Scientist: The target is the bacterial PTS system fructose-specific EIIABC component, with this sequence: MKLSDFVIRDSIIVDMQATTKEAAIREMVQGLNASGYLPDSEVESVIRAILGREELGSTGIGMGVAVPHTRHATLTRLIGTVALSRRGVDFAALDGDPVNIFFLLVSPQNQPGDHLRALENISRHLKDERFVSFLRQADDKAQVVQVLEDADQNTL

The starting minibinder is: QKEEEERKKSRILFRFIIEEMKEFFIEEGFSEKDFDEMIEEFFKKHGITYYGFPVDDMSEFLDDFLERLEELKKQ

Modelled complex:
């Protein structure tokens, strides 16, 4: 499972406007909707599902990174996006710091292996300081895409 | 100091994935106790220790988890 397989390029947010957890999740899910990968009728239910998962424990795992995610019944493939925040988002991260990098993932309900493998892939690359640093420095969608492709090819 | 920070990052990310596996296991209708026993078995199999998480990715660990989950669902 490659990062570029599920990250929807047109949905990438280079400078998030939201500053709170709910607003950040809404901005990202609305980006997936605007890119054509999530129907209008599913936007609110996906937002609510992600917030419900966050109540079980923040996905703001530290290092300025959060991985908001859920499984959803009507999807037939994994979709996701990357969002960068210059000002930082109060995401109730486990280390108490603002979040600047988001990986959002929405997965088919009946594809548990793919969901967990996507999360593992994200987690594995987050160990690499170069990956995180290059994402922080990205100025546009094309640069974010390049970082993801380089990570997938192990050429960072 | 850098090595200690890198080990801390690795533990955080490892715990993240383990907790996600646990939440999924429980959603499938299995108990937390059964998850804990299974994970202890997998830790022994994969040589995971307190000071040395032995792998940079969890691909084989995840393979074993998903295989075990499918076996349990057939029972």
């Amino acid at each position: 499972m490659k990062l570029s397989d599920f990250v929807i390029r047109d949905s990438i947010i280079v400078d998030m406007q939201a500053t709170t957890k709910e607003a950040a999740i809404r901005e990202m899910v609305q980006g997936l909707n605007a890119s054509g990968y999530l129907p209008d009728s599913e936007v609110e239910s996906v937002i609510r599902a992600i917030l419900g998962r966050e109540e079980l424990g923040s996905t703001g795992i530290g290092m300025g990174v959060a991985v908001p995610h859920t499984r959803h019944a009507t999807l037939t493939r994994l979709i996701g996006t990357v969002a960068l925040s210059r000002r930082g988002v109060d995401f109730a991260a486990l280390d108490g710091d603002p979040v600047n990098i988001f990986f959002l993932l929405v997965s088919p309900q009946n594809q548990p292996g793919d969901h967990l493998r996507a999360l593992e892939n994200i987690s594995r690359h987050l160990k690499d300081e170069r990956f995180v640093s290059f994402l922080r420095q990205a100025d546009d969608k094309a640069q974010v895409v390049q970082v993801l492709e380089d990570a997938d090819q192990n050429t960072l | 100091q850098k090595e200690e920070e890198e080990r801390k990052k690795s533990r955080i990310l490892f715990r993240f994935i383990i907790e996600e596996m646990k939440e999924f296991f429980i959603e499938e209708g299995f108990s937390e106790k059964d998850f804990d026993e299974m994970i202890e078995e997998f830790f022994k199999k994969h040589g995971i220790t307190y000071y040395g998480f032995p792998v940079d990715d969890m691909s084989e660990f995840l393979d074993d988890f998903l295989e075990r989950l499918e076996e349990l669902k057939k029972q």

All structures and binding effects here are computed, not measured.

What does changing the binder by Leu13→Ala + Ile17→Leu do?

Colleague: Predicted binding is weaker than for the start, our reference. In the binder's first helix, Leu13 lies against the target's Met63, Ser123, Leu126 and Lys127, and alanine is probably too short to reach them. Leu17 keeps only the target's Glu120, losing Leu119 and Ser123.

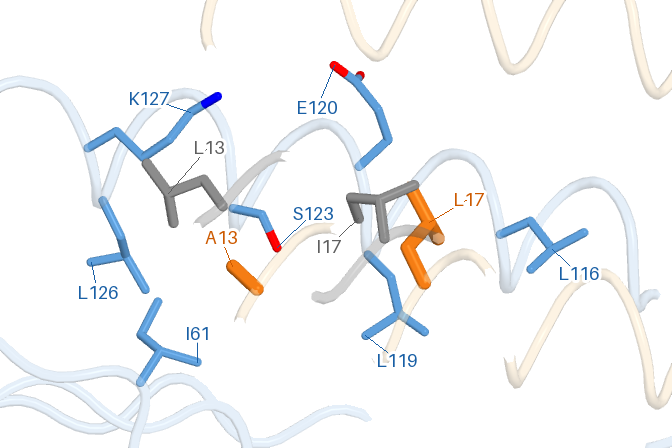
Leu13→Ala + Ile17→Leu near target Ser123 and Leu126, with old side chains gray, new ones orange and target residues blue. Here and below, any dashes link polar atoms that lie close in one sampled model; the discussion ignores those that don't recur across predictions.

Scientist: And Leu13→Asp + Leu62→Pro?

Colleague: Predicted binding is much weaker. The binder shifts, and Asp13 leaves leucine's site for the target's Ile61 and Leu94. Pro62, in the binder's third helix, loses the target's Arg117. Charge at a greasy site and a helix-breaking proline could both be costly.

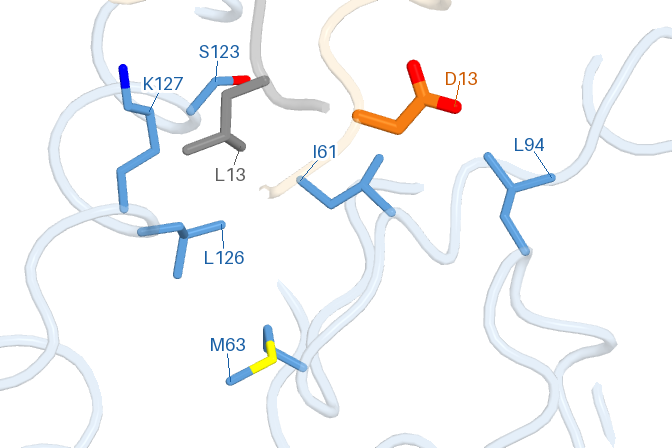
Leu13→Asp with target Ile61, Leu94 and Leu126.

Scientist: What about Leu13→Lys + Met58→Lys?

Colleague: This is computed to be strongly unfavorable. Lys13 trades all of leucine's partners for the target's Ile61, and Lys58 gives up methionine's contact with target Glu120. Positive charge seems no substitute for the lost packing.

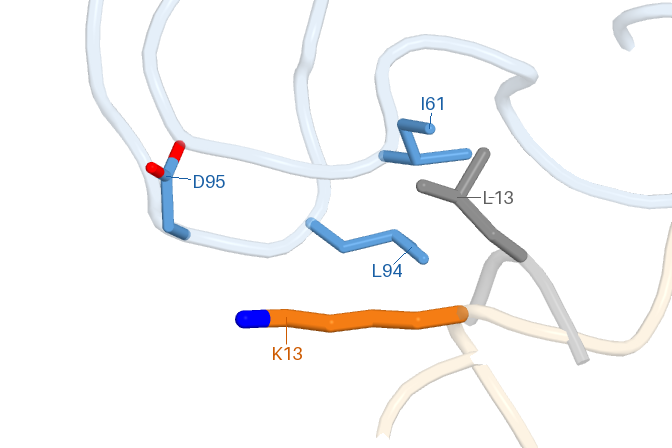
Leu13→Lys near target Ile61, Leu94 and Asp95, with the old binder overlaid on the new pose.

Scientist: How does Lys9→Arg + Ile17→Leu + Glu19→Lys fare?

Colleague: It is predicted to boost binding and becomes the reference. Arg9 keeps the salt bridge to target Glu129 and adds a hydrogen bond to the backbone of target Lys127, plausibly through its broader charged tip. Leu17 retains isoleucine's partners, while Lys19 brings like charge near target Arg53. No single change can be credited.

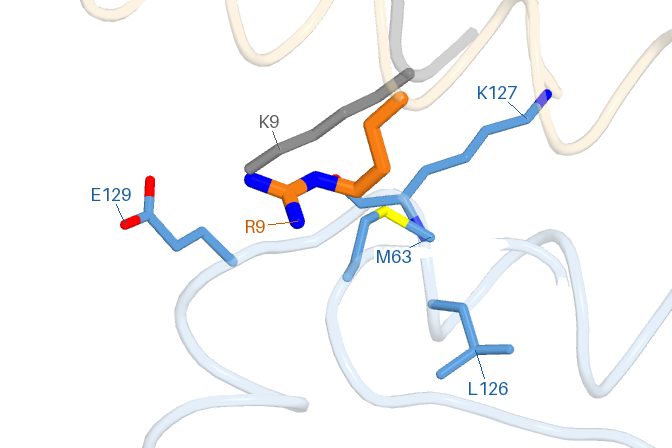
Lys9→Arg with target Met63, Lys127 and Glu129.

Scientist: From there, Leu13→Gln + Val55→Glu?

Colleague: The predicted effect is negative. Gln13 hydrogen-bonds to target Ser123 but leaves Met63 and Leu126, suggesting that a polar bond cannot replace hydrophobic contact here. Glu55 finds no lasting partner, and the binder's Arg9 loses its backbone bond.

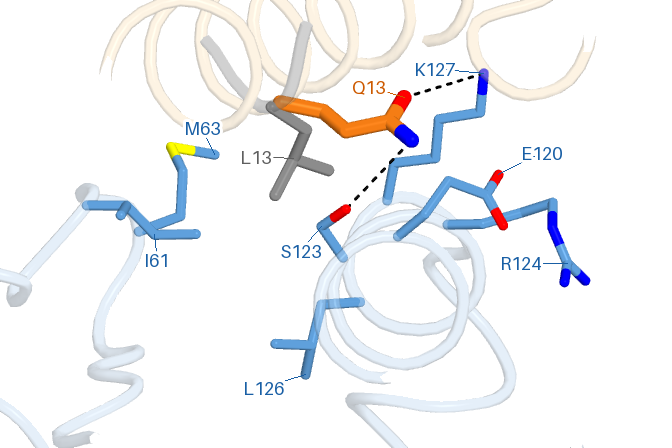
Leu13→Gln with target Met63, Ser123 and Leu126.

Scientist: What happens with Lys19→Arg + Glu28→Ala + Leu66→Lys?

Colleague: Predicted binding is reduced. Arg19 gains a hydrogen bond to the backbone of target Ser58, but Ala28 drops a salt bridge to target Arg71. Lys66 exchanges contact with target Gly113 for possible repulsion from Arg117. The binder's Arg9 again loses its backbone bond.

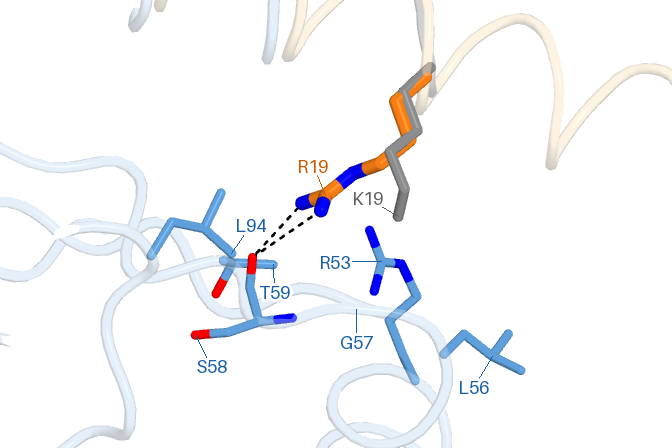
Lys19→Arg with target Arg53 and Ser58.

Scientist: Next, Lys2→Leu + Leu13→Asn + Phe24→His?

Colleague: These are predicted to diminish binding sharply. Asn13 bonds to the backbone of target Ser123 but, like glutamine, loses Met63 and Leu126, a likely cost. His24 lets go of target Arg71, and position 2 stays off the interface.

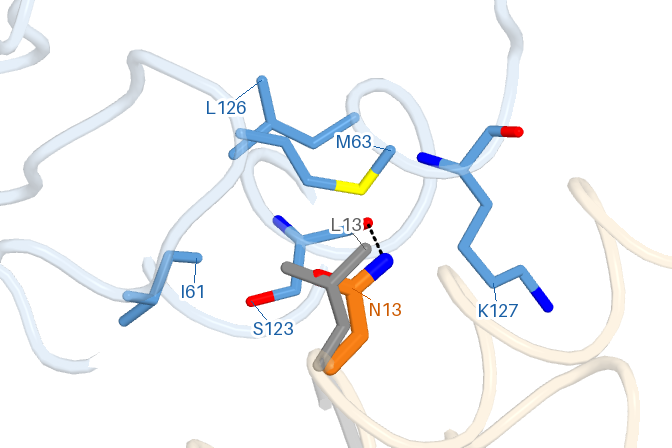
Leu13→Asn with target Met63, Ser123 and Leu126.

Scientist: And Glu23→Ile + Phe24→Val?

Colleague: Predicted binding is stronger, making this the reference. Late in the first helix, Ile23 replaces a salt bridge to target Arg53 with packing against that residue and Leu56. The smaller Val24 keeps target Leu116 while releasing Arg71 and Pro112. The new hydrophobic contact may outweigh these losses, though neither change appears alone.

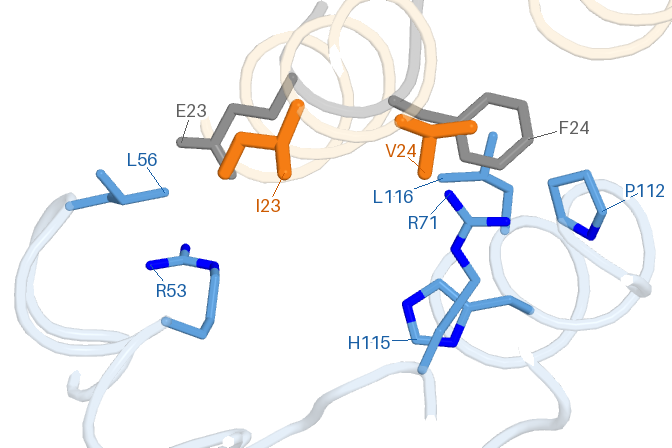
Glu23→Ile + Phe24→Val with target Arg53, Leu56 and Leu116.

Scientist: What comes of Glu28→Ala + Phe42→Val + Lys45→Tyr?

Colleague: Predicted binding is essentially unchanged, so the reference stays. Ala28 loses the target's Arg71 and Pro112, but the binder's Val24 picks up Pro112, perhaps compensating. Positions 42 and 45, in the second helix, are off the interface.

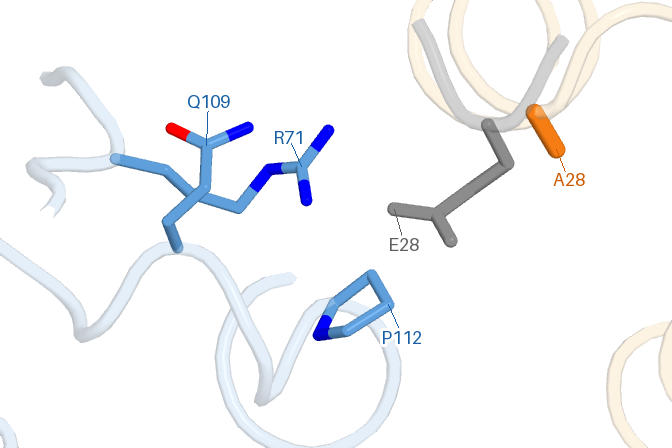
Glu28→Ala with target Arg71 and Pro112.

Scientist: How about Phe16→Gln + Met58→Gln + Leu66→Ile?

Colleague: The predicted effect is neutral. Gln16 keeps target Ile61 but loses the ring's contacts with Val67 and His69. Meanwhile Gln58 hydrogen-bonds to target Glu120 and Lys127, and Ile66 additionally reaches target Leu116 and Arg117. Gains and losses may cancel.

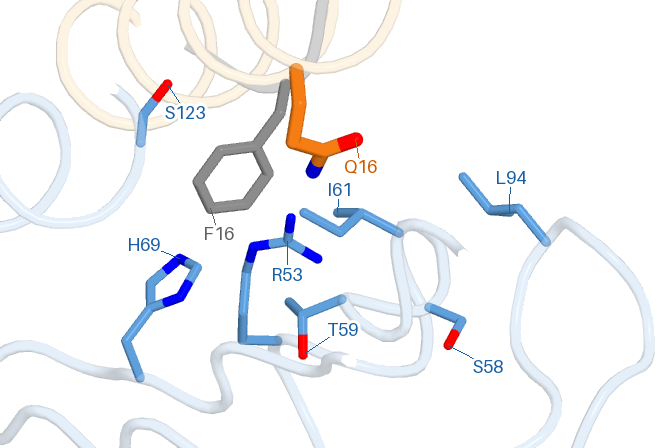
Phe16→Gln with target Ile61 and His69.

Scientist: And Lys45→Tyr + Tyr50→Ile?

Colleague: Predicted binding holds level. Neither the second-helix position nor the loop position engages the target, before or after.

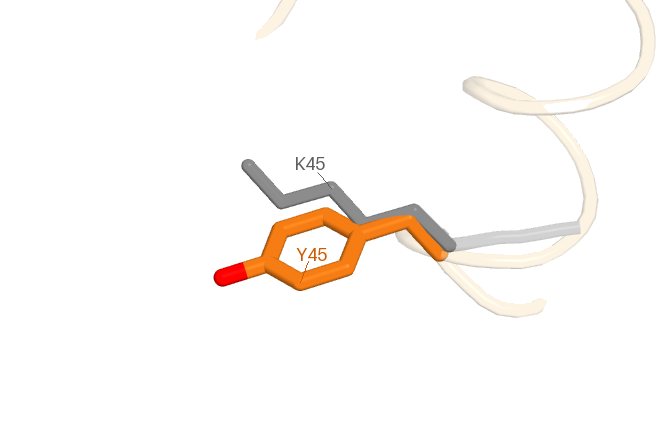
Lys45→Tyr, with no target residue close enough to draw.

Scientist: What do Val55→Trp + Leu62→Tyr do?

Colleague: They are computed to be unfavorable. Trp55 extends valine's contact with target Lys127 to Ser123 and Arg124, while Tyr62 keeps target Leu116 and Glu120 but loses Arg117. Bulky rings may fit poorly along the third helix despite the added contacts.

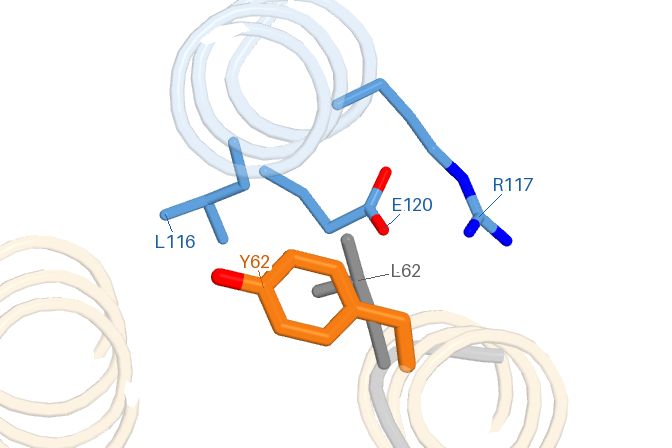
Leu62→Tyr with target Leu116, Arg117 and Glu120.

Scientist: Then Glu27→Gln + Phe35→Ala?

Colleague: Predicted binding stays about the same. Gln27 turns a salt bridge with target Arg71 into a hydrogen bond, which apparently suffices. Position 35 has no target partner either way.

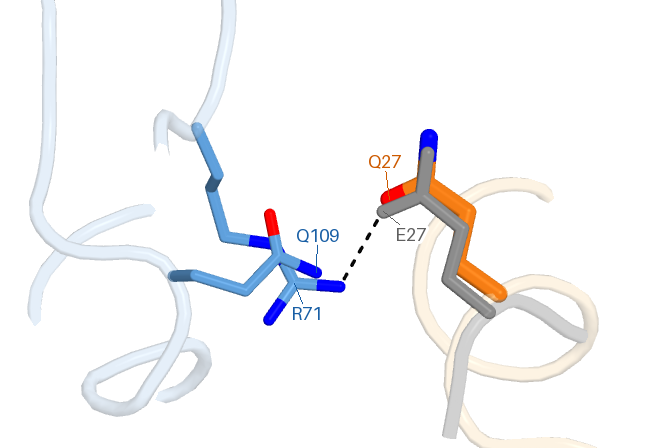
Glu27→Gln with target Arg71 and Gln109.

Scientist: What about His46→Leu + Leu69→Ile?

Colleague: There is no clear predicted effect, consistent with both positions lying outside the interface.

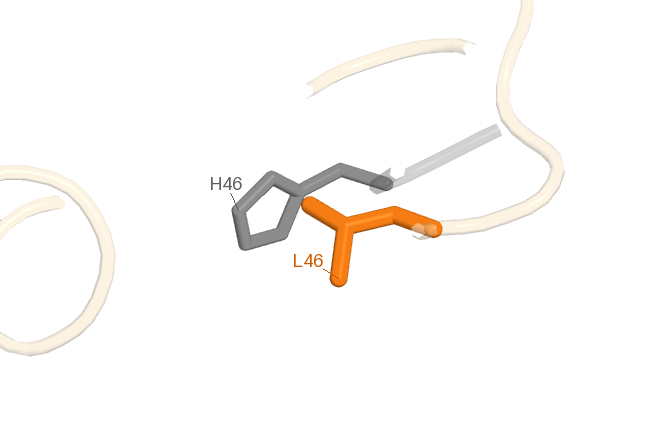
His46→Leu, with no target residue within drawing range.

Scientist: And Glu27→Leu + Leu62→Ile?

Colleague: Predicted binding is greatly reduced, and the binder's placement is too uncertain to read contacts from. Leucine cannot form Glu27's salt bridge to target Arg71, and isoleucine, branched near the backbone, might fit less well against target Leu116, Arg117 and Glu120. Both explanations are conjecture.

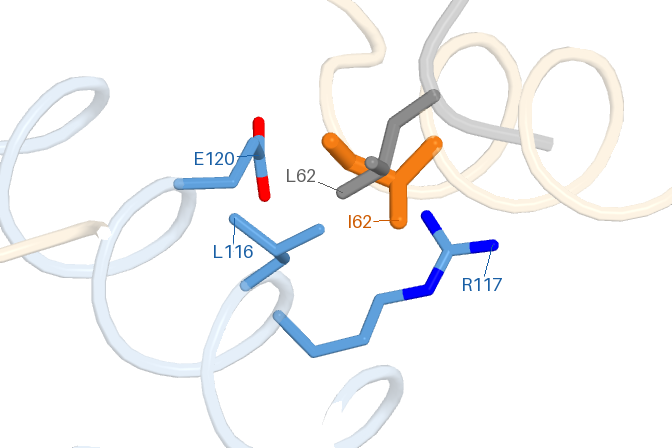
Leu62→Ile near target Leu116, Arg117 and Glu120, with the variant overlaid on the reference's pose.

Scientist: How does Leu13→Lys + Met21→Leu turn out?

Colleague: It is predicted to diminish binding. Lys13 again abandons the target's Ser123, Leu126 and Lys127 for Ile61. Leu21 preserves methionine's contact with target Leu116, so position 13 is the likelier cause.

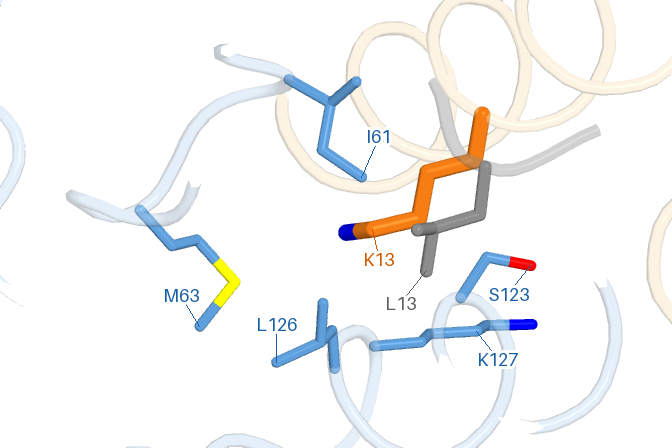
Leu13→Lys with target Ile61, Ser123 and Leu126.

Scientist: What if Glu27→Gln + His46→Leu are paired?

Colleague: Predicted binding is again comparable to the reference. Gln27 hydrogen-bonds to target Arg71 in place of the salt bridge, and Leu46 remains clear of the target.

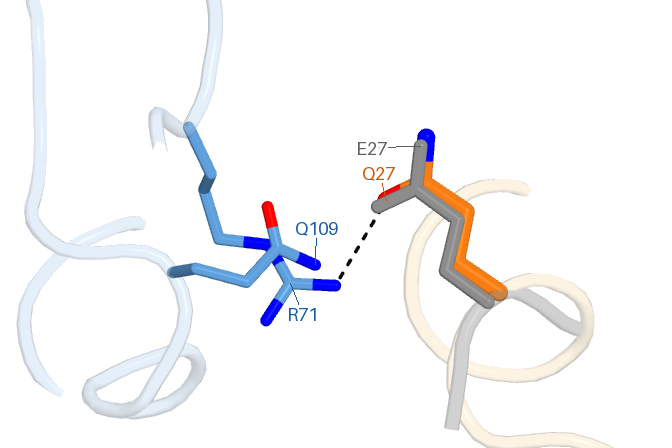
Glu27→Gln beside target Arg71 and Gln109.

Scientist: And Ser10→Trp + Glu20→Asn + Ser59→Tyr?

Colleague: The predicted effect is negligible. Asn20 gives up the salt bridge to target Arg53 but hydrogen-bonds to both it and His69. Where the serines only grazed the target, Trp10 rests against its Lys127, and Tyr59 against its Arg117 and Glu120. That extra surface may merely offset the lost charge pair.

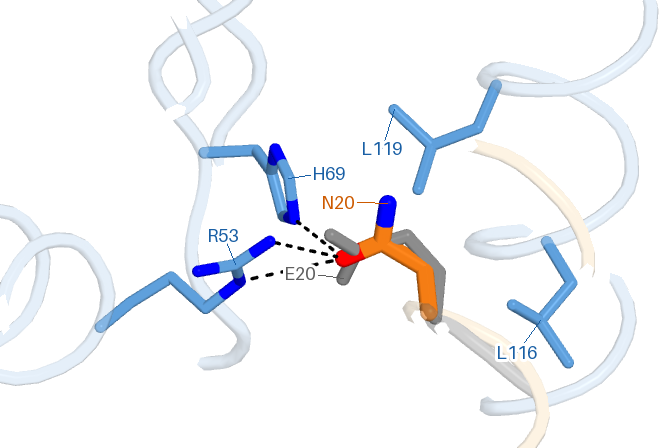
Glu20→Asn with target Arg53, His69 and Leu119.

Scientist: What about Phe42→Val + Lys45→Tyr?

Colleague: Predicted binding is unchanged. Neither position contacts the target, although the binder's Phe65 slips off target Leu116. Adding Glu28→Ala gave the same outcome earlier, so that salt bridge looks dispensable in this setting.

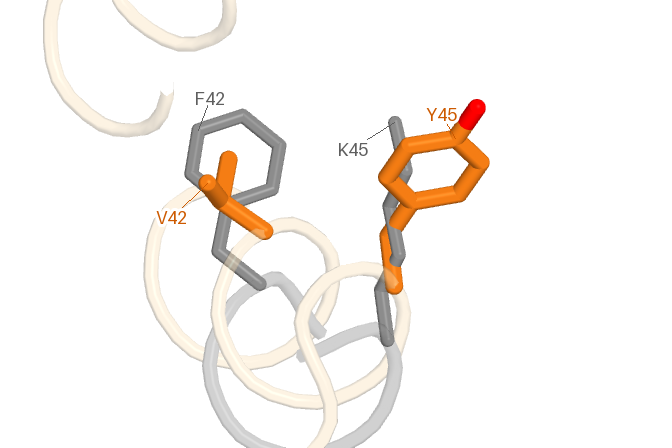
Phe42→Val + Lys45→Tyr, with no target residue near enough to show.

Scientist: Which design is best overall?

Colleague: The one carrying Lys9→Arg + Ile17→Leu + Glu19→Lys + Glu23→Ile + Phe24→Val. Its predicted binding is much stronger than the start's, and its interface is confidently modelled: QKEEEERKRSRILFRFLIKEMKIVFIEEGFSEKDFDEMIEEFFKKHGITYYGFPVDDMSEFLDDFLERLEELKKQ

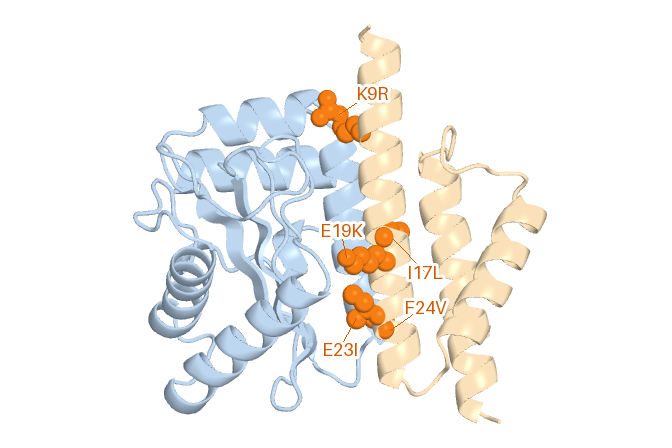
The final complex, with the target pale blue, the binder pale orange and changed side chains as orange spheres.

Scientist: So what does this target want from a binder?

Colleague: The predictions favor hydrophobic contact along the binder's first and third helices, edged with polar bonds. The clearest preference is leucine at 13, against target Ser123, Leu126 and Lys127. Every small, polar or charged replacement accompanies weaker predicted binding, though always alongside other changes. Leucine also looks preferable at 62, against target Leu116, Arg117 and Glu120.

The favored combinations include arginine at 9, reaching target Lys127 and Glu129, and isoleucine at 23 with valine at 24, covering target Leu56 and Leu116. Phenylalanine at 16 covers target Ile61, Val67 and His69, although glutamine is tolerated with gains elsewhere. Positions 20 and 27 suit acids or amides that can bond to target Arg53 and Arg71, respectively.

The predictions argue against combinations that put proline, tyrosine or isoleucine at 62, leucine at 27, or lysine at 66 near target Arg117. Changes to the second helix, away from the target, bring no predicted gain.